A methionine lies at the middle of this site, its flexible, nonpolar side chain set among leucines and alanines on two helical stretches, with charged residues around the rim. The target is a response regulatory domain-containing protein from Entotheonella, possibly just one domain of it, and the binder is a 64-residue minibinder with two helices. Every structure and outcome here comes from computation, and none from an assay.

Target sequence: MKTRILFVDDEPNLLYGLQRLLRPMREQWEMYFATNGREAMELMQQNPCEVVVTDLFMPEQEGLETIMALRLKHPDTKIVAISGGGYQSKFTRALDIATKIVATSTLQKPFSSQQMIHVLQEVIHV

Starting binder: SFKQMLRIMAKLEILLEIVEDEYEEVKESSDPGSSEDEEKLEELKEVIEFLEKMLRIMRRLMRQ

Predicted structure:
Amino acid sequence: MKTRILFVDDEPNLLYGLQRLLRPMREQWEMYFATNGREAMELMQQNPCEVVVTDLFMPEQEGLETIMALRLKHPDTKIVAISGGGYQSKFTRALDIATKIVATSTLQKPFSSQQMIHVLQEVIHV
Amino acid sequence: SFKQMLRIMAKLEILLEIVEDEYEEVKESSDPGSSEDEEKLEELKEVIEFLEKMLRIMRRLMRQ
């Protein structure tokens, strides 16, 4: 049975890019895509996924609300939070700590397909 | 799960206090017009706002 993974991002082009980048995993992963938190929660109801990948900084706090709703309604689901990168200061560490408190794992932009695959494989096999 | 959410909230509240203390420390020692200090304060403010948003969302969901 394939592992079910849901990707949530409000940019459709990023989701199309992920679909292409992760095509080599199609025999092992069944991948679902949502452009917002409401769609993501509806998909989870119909197709419970083992892993959800979401951008924490989606507009209007939607990313945060989605993560918290998943923690409440789907407590066994693993969460990979995508965060913005490029900060070189001490407070970037504080933001990383906060993200790791609410998510199972994190992945900082920009990332390669190998980084995404690695993070997902680690989270799936915990 | 409510216990999991409470543990997360407690950790976030501690982190928020740490970042707020750091913000005030930088603010008190900053030179007016320093672009480096202004950038630090803005970055710390962003983290504070993020943590406050997380705590607000968690409190709202726990009332449901």

All swaps are in the binder. Each mutant is built on and compared with the baseline, the best design so far. The first baseline is the starting binder, which has no reliable modelled position on the target.

The likely effect of Ile8→Trp + Phe50→Val is that predicted binding gets weaker. The first helix gains a bulky ring and the second loses one. Neither design docks convincingly, so contacts cannot explain the difference.

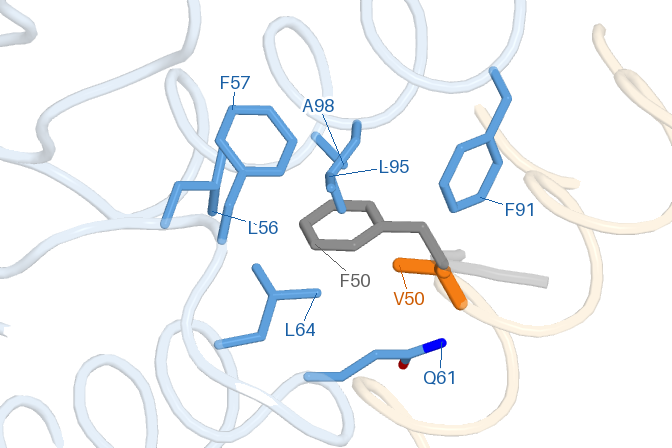
Phe50→Val near target Leu56, Leu64 and Leu95, with the old side chain gray, the new one orange and target residues blue. Dashes in these pictures mark polar contacts in a single prediction; the text goes by what most predictions agree on, which may be fewer bonds.

With Leu15→Phe, the baseline is predicted to be outperformed. A definite pose appears, in which Phe15 on the first helix lies against target Ala94, Ile97 and Ala98. The small alanines plausibly leave room for a broad ring to cover more nonpolar surface than leucine can. This becomes the baseline.

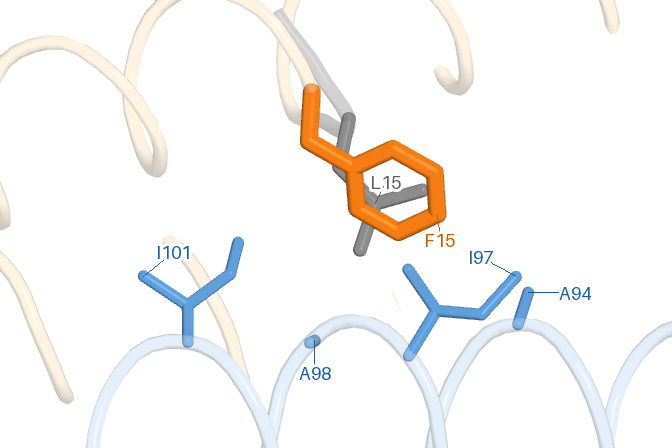
Leu15→Phe beside target Ala94, Ile97, Ala98 and Ile101.

Phe15→Pro + Lys53→Arg yields a binder expected to grip less firmly. The pose becomes uncertain, leaving no dependable replacement for the ring's packing or for Lys53's contact with target Gln61. Proline, which also disrupts helices, is the likelier culprit, though the swaps are not separated.

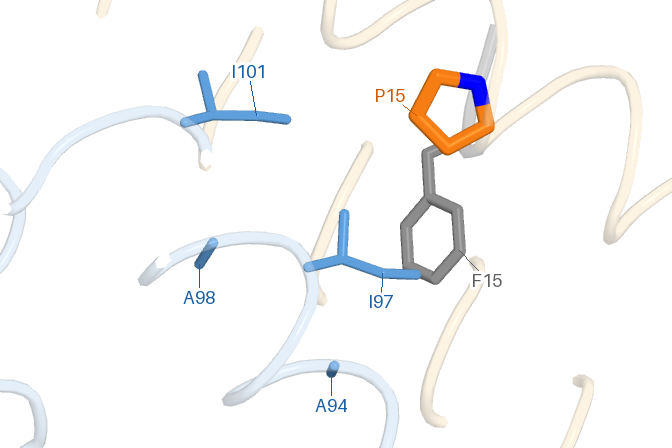
Phe15→Pro beside target Ala94, Ile97 and Ala98.

Relative to the baseline, Val47→Gly + Lys53→Leu probably binds worse in the model. On the second helix, Val47 rests on target Ala94 and Lys53 on target Gln61, whereas the mutant has no settled placement. Leucine may suit the polar glutamine poorly, but glycine's share in the loss is unknown.

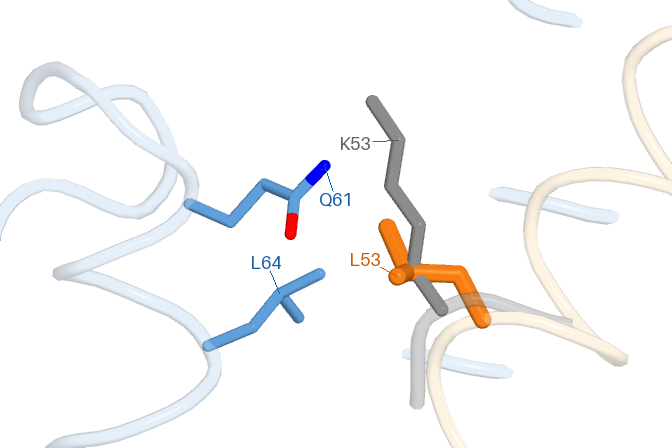
Lys53→Leu near target Gln61 and Leu64.

For Arg56→Asn, the predicted call is about the same binding. Arg56 only grazes target Gln61, and the shorter asparagine makes no lasting contact, suggesting that this position contributes little. The baseline stays.

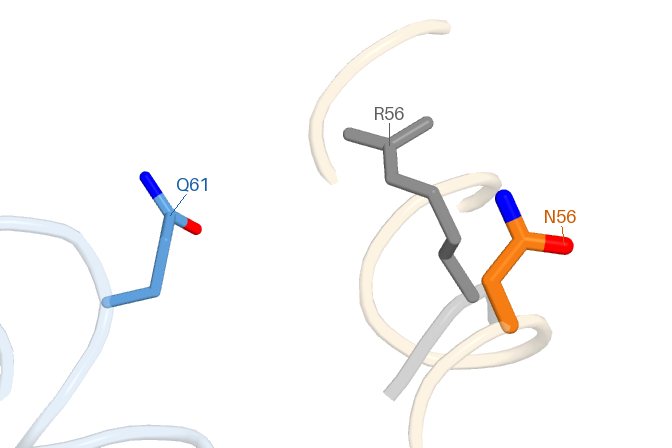
Arg56→Asn near target Gln61.

With Met5→Phe + Glu43→Ala + Leu51→Phe, predicted binding deteriorates and the docking turns unreliable. In the baseline, Met5 fits against target Arg71 and Leu72, Leu51 meets target Ala98, and Glu43 has no regular partner. Rigid rings may crowd spaces that accommodate more pliable chains.

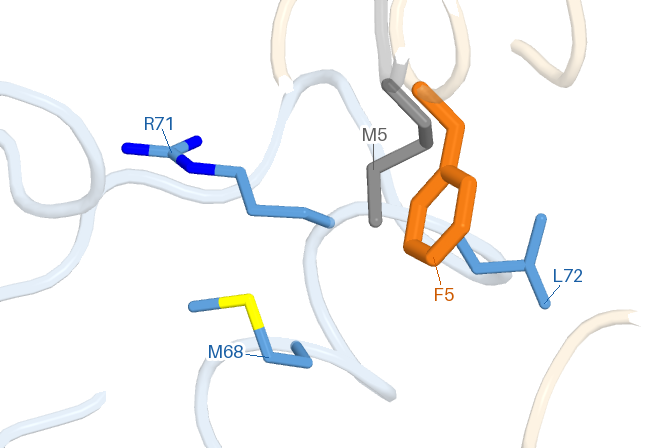
Met5→Phe beside target Met68, Arg71 and Leu72.

The likely effect of Arg56→Gln + Arg60→Tyr is much weaker predicted binding, with no clear pose. Arg60 forms a salt bridge with target Glu65 that neutral tyrosine cannot reproduce. Since position 56 tolerates asparagine, that lost charge pair is the more plausible cause.

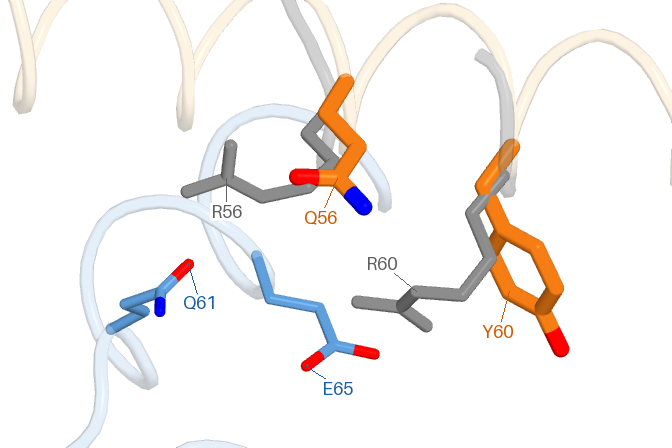
Arg60→Tyr and Arg56→Gln near target Gln61 and Glu65.

If Lys11→Gly + Arg56→Leu goes ahead, the baseline is predicted to be the better binder by far. The baseline lays Lys11 against target Ile101, while the mutant finds no definite position. Glycine offers no side chain for that packing and may loosen the first helix, and leucine puts a nonpolar group near target Gln61.

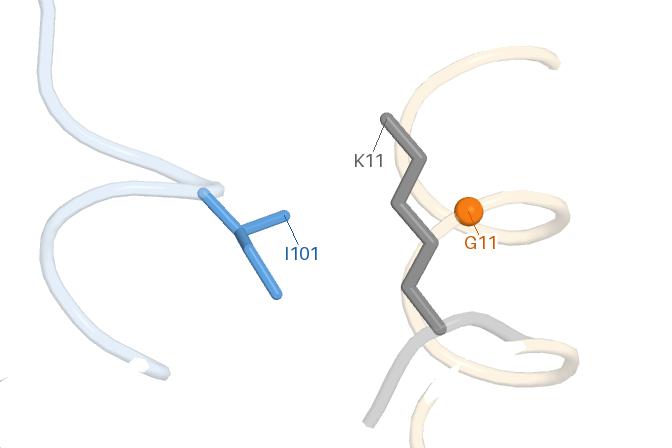
Lys11→Gly beside target Ile101.

Ile8→Pro + Phe15→His yields a binder predicted to hold the target less firmly, without a trustworthy pose. Ile8 only brushes target Arg71, Ile101 and Val102, but proline there could distort the helix. Histidine keeps a ring at position 15, though a smaller, more polar one that seems ill suited to the nonpolar patch.

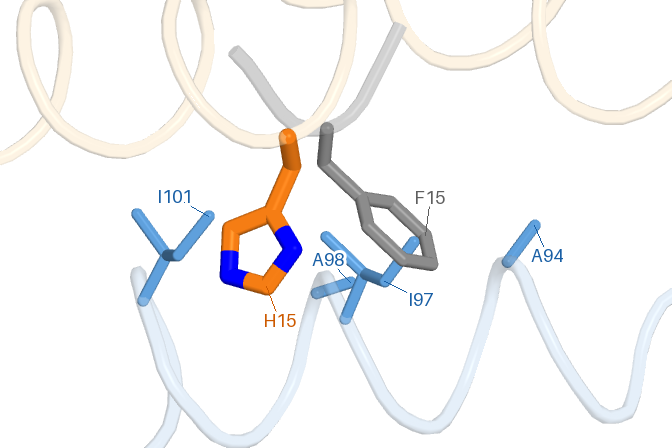
Phe15→His beside target Ala94, Ile97 and Ala98.

Relative to the baseline, Glu43→Met + Leu44→Glu + Phe50→Met is expected to bind far worse. Of the three original residues, only Phe50 steadily touches the target, filling a hydrophobic area formed by Leu56, Leu64, Leu95 and Ala98. The mutant does not dock reliably. Losing the ring may explain this, although a charge at position 44 could also disturb the binder's fold.

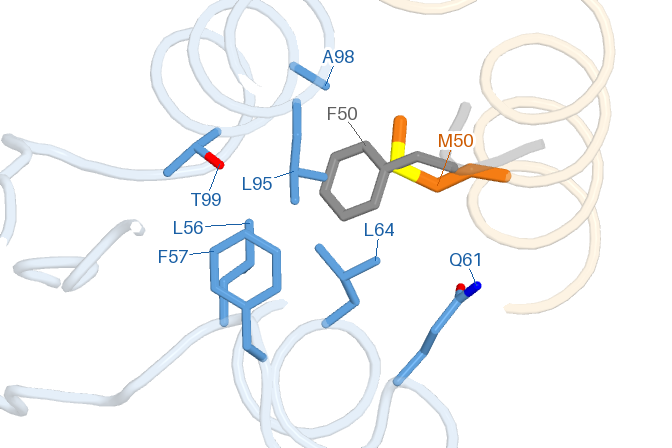
Phe50→Met among target Leu56, Leu64, Leu95 and Ala98.

For Ser1→Met + Met54→Arg + Arg56→Met, the predicted call is sharply reduced binding, and the pose is lost. Ser1 and Arg56 make only glancing contacts, but Met54 nestles against target Leu64, Met68 and Val102. Placing arginine's charge among these nonpolar side chains is probably costly.

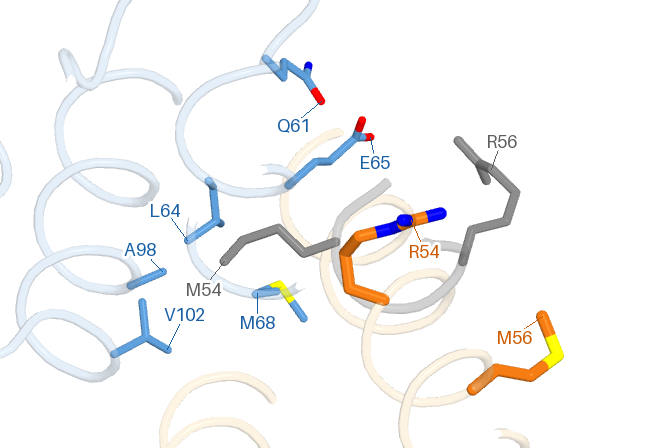
Met54→Arg and Arg56→Met near target Gln61, Leu64, Met68 and Val102.

With Glu22→Lys + Met54→Gln, predicted binding deteriorates greatly, again with uncertain docking. Glutamine is close to methionine in size, so this hints that position 54 needs nonpolar character as well as length. Glu22 has no steady partner in this baseline, but its charge reversal could still contribute.

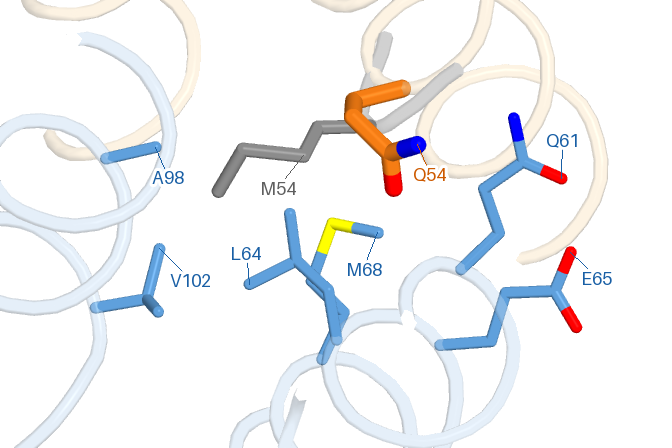
Met54→Gln among target Leu64, Met68, Ala98 and Val102.

The likely effect of Asp37→Gly + Leu51→Ile is that predicted binding gets stronger. Position 37 stays clear of the target, and Ile51 meets target Ala98 as leucine does. The gains lie elsewhere: Ser1 forms a backbone hydrogen bond with target Leu72, and Met54 reaches target Ala98. The binder may seat itself a little differently, though neither swap can be credited alone. Both enter the baseline.

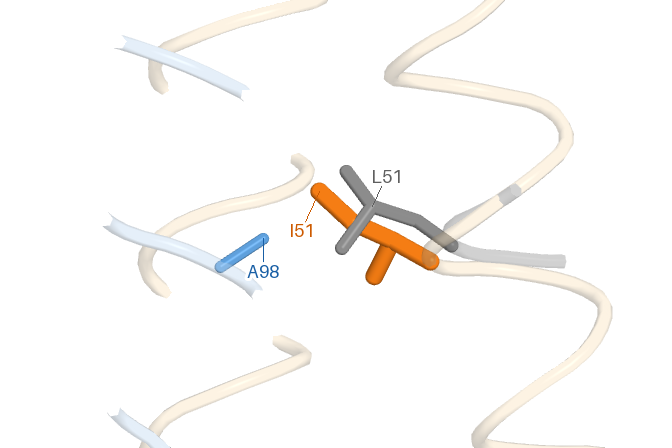
Leu51→Ile beside target Ala98.

If Phe15→Ala + Leu61→Val goes ahead, the baseline is predicted to remain much the better binder. Both swaps shrink hydrophobic side chains, one covering target Ala94, Ile97 and Ala98, the other touching target Met68. No dependable pose survives, perhaps because both helices give up packing at once.

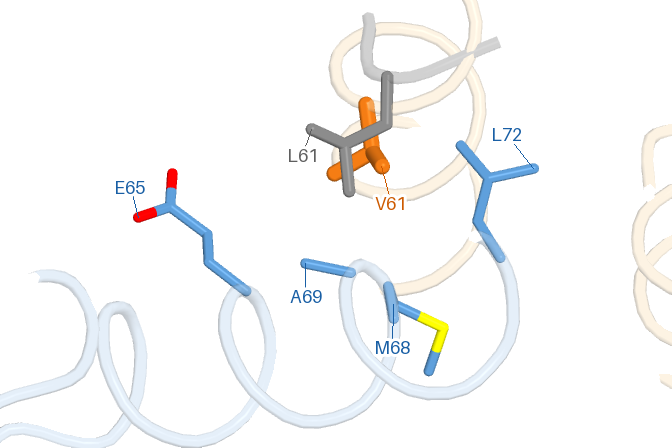
Leu61→Val near target Glu65, Met68, Ala69 and Leu72.

Ile8→Tyr + Lys40→Asp yields a binder predicted to grip more firmly. Where Ile8 makes only light contact, Tyr8 lies against target Arg71 and Val102 and hydrogen bonds to the arginine, a natural role for a ring with a polar tip. Unlike Lys40, which has no steady partner, Asp40 forms a salt bridge with target Lys90 and touches target Phe91. Ser1 adds a backbone hydrogen bond to target Arg71. Either swap could supply the gain, and both are carried forward.

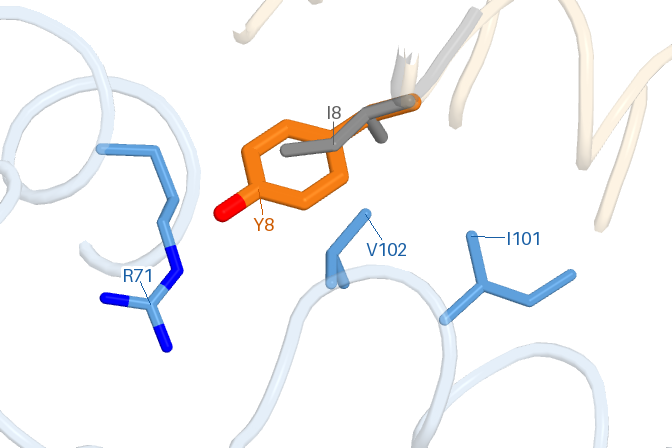
Ile8→Tyr beside target Arg71, Ile101 and Val102.

Relative to this baseline, Glu46→Gln + Ile57→Thr is expected to bind far worse. Position 46 loses only a faint contact with target Tyr87. Thr57 still touches target Glu65 and Met68 but lacks isoleucine's contact with target Leu64, suggesting that it is too small and polar for this spot.

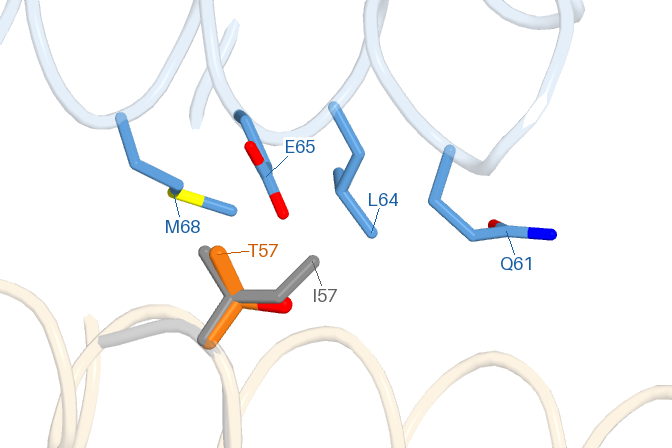
Ile57→Thr near target Leu64, Glu65 and Met68.

For Glu46→Gln + Phe50→Met, the predicted call is greatly reduced binding. Gln46 now meets target Phe91, and binder Phe2 picks up target Leu72. However, Met50 keeps only target Leu64 and Leu95, losing the ring's contacts with Leu56 and Phe57, while binder Met54 parts from target Val102. Methionine appears too narrow to fill this area.

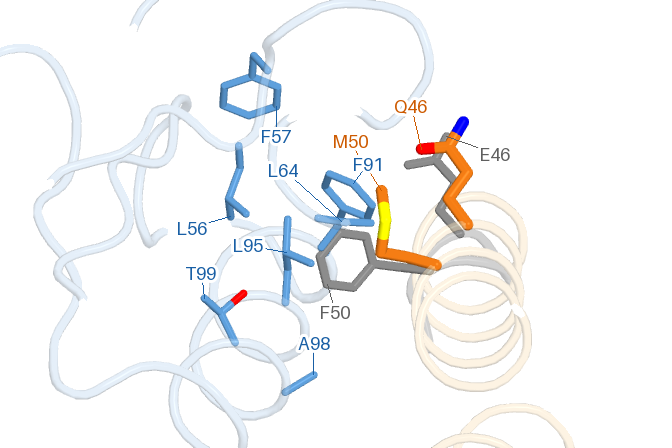
Phe50→Met and Glu46→Gln near target Leu56, Phe57, Leu64, Phe91 and Leu95.

With Phe15→Tyr + Phe50→Leu + Leu61→His, predicted binding deteriorates steeply. Tyr15 preserves the ring's contacts, but Leu50 reaches only target Leu95. His61 trades packing on target Met68 and Ala69 for a hydrogen bond to target Glu65 and contact with Leu72. Binder Met54 also leaves target Met68, Ala98 and Val102. The new polar bond seemingly cannot offset a thinner hydrophobic core.

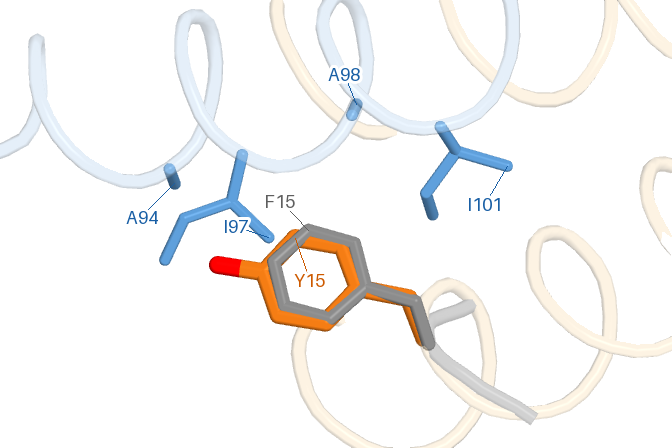
Phe15→Tyr beside target Ala94, Ile97 and Ala98.

The likely effect of Lys11→Gln + Glu46→Gln + Val47→Gly is that predicted binding gets much stronger. Gln11 keeps the contact with target Ile101, and Gln46 rests on target Phe91. Gly47 only skims target Phe91 and Ala94, where valine presses on Ala94 and Leu95. Binder Glu43 now touches target Ser89 and hydrogen bonds to the backbone of Lys90, and Ser1 settles on target Pro75. The Asp40 salt bridge and Ile51's contact with target Ala98 are lost. Removing valine's bulk may let the second helix sit closer, but Gly47 and Gln46 also occur in mutants that fare worse, so the benefit may depend on their context. All three swaps are kept.

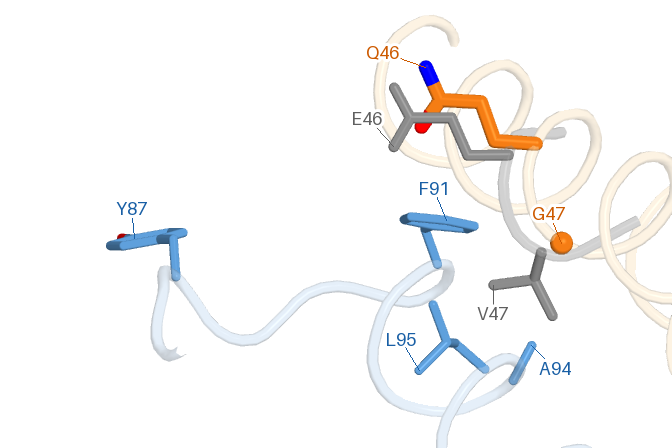
Val47→Gly and Glu46→Gln near target Tyr87, Phe91, Ala94 and Leu95.

That mutant is the best design overall, with a confidently modelled interface and far better predicted binding than the start.

Final binder: SFKQMLRYMAQLEIFLEIVEDEYEEVKESSDPGSSEGEEDLEELKQGIEFIEKMLRIMRRLMRQ

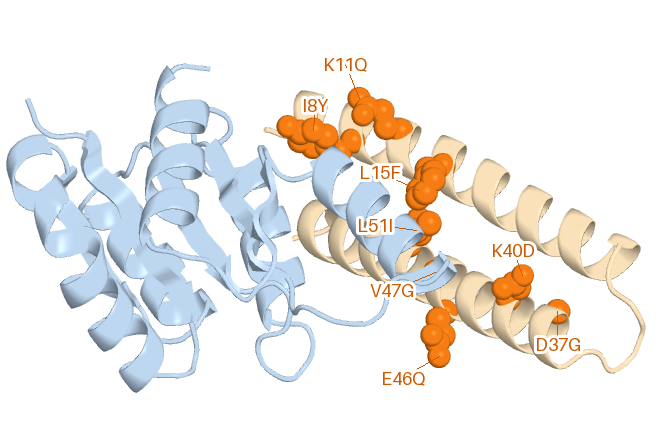
The final complex, with the target pale blue, the binder pale orange and side chains that differ from the start as orange spheres.

The predictions favor a hydrophobic core supplied by both binder helices. Phe15 covers target Ala94, Ile97 and Ala98, and is the only swap shown to help on its own. Position 50 appears to need phenylalanine's breadth against target Leu64, Leu95 and Ala98. Met54, Ile57, Met58 and Leu61 surround the target's central methionine, Met68, and sizeable nonpolar side chains are favored there. Binder Met5 lies on target Arg71 and Leu72, and Leu12 on target Ala98 and Ile101.

At the rim, the predictions favor matched polar groups: Tyr8 with target Arg71, Arg60 with target Glu65, Glu43 with the backbone of target Lys90, and Glu22, which forms salt bridges with target Lys90 and Arg93 in the final model. Glutamines at binder positions 11 and 46 suit target Ile101 and Phe91, with glycine at 47 in that combination. They disfavor proline in the first helix, smaller or polar replacements in the core, and loss of the positive charge at position 60, though each of these warnings rests on mutants carrying several swaps.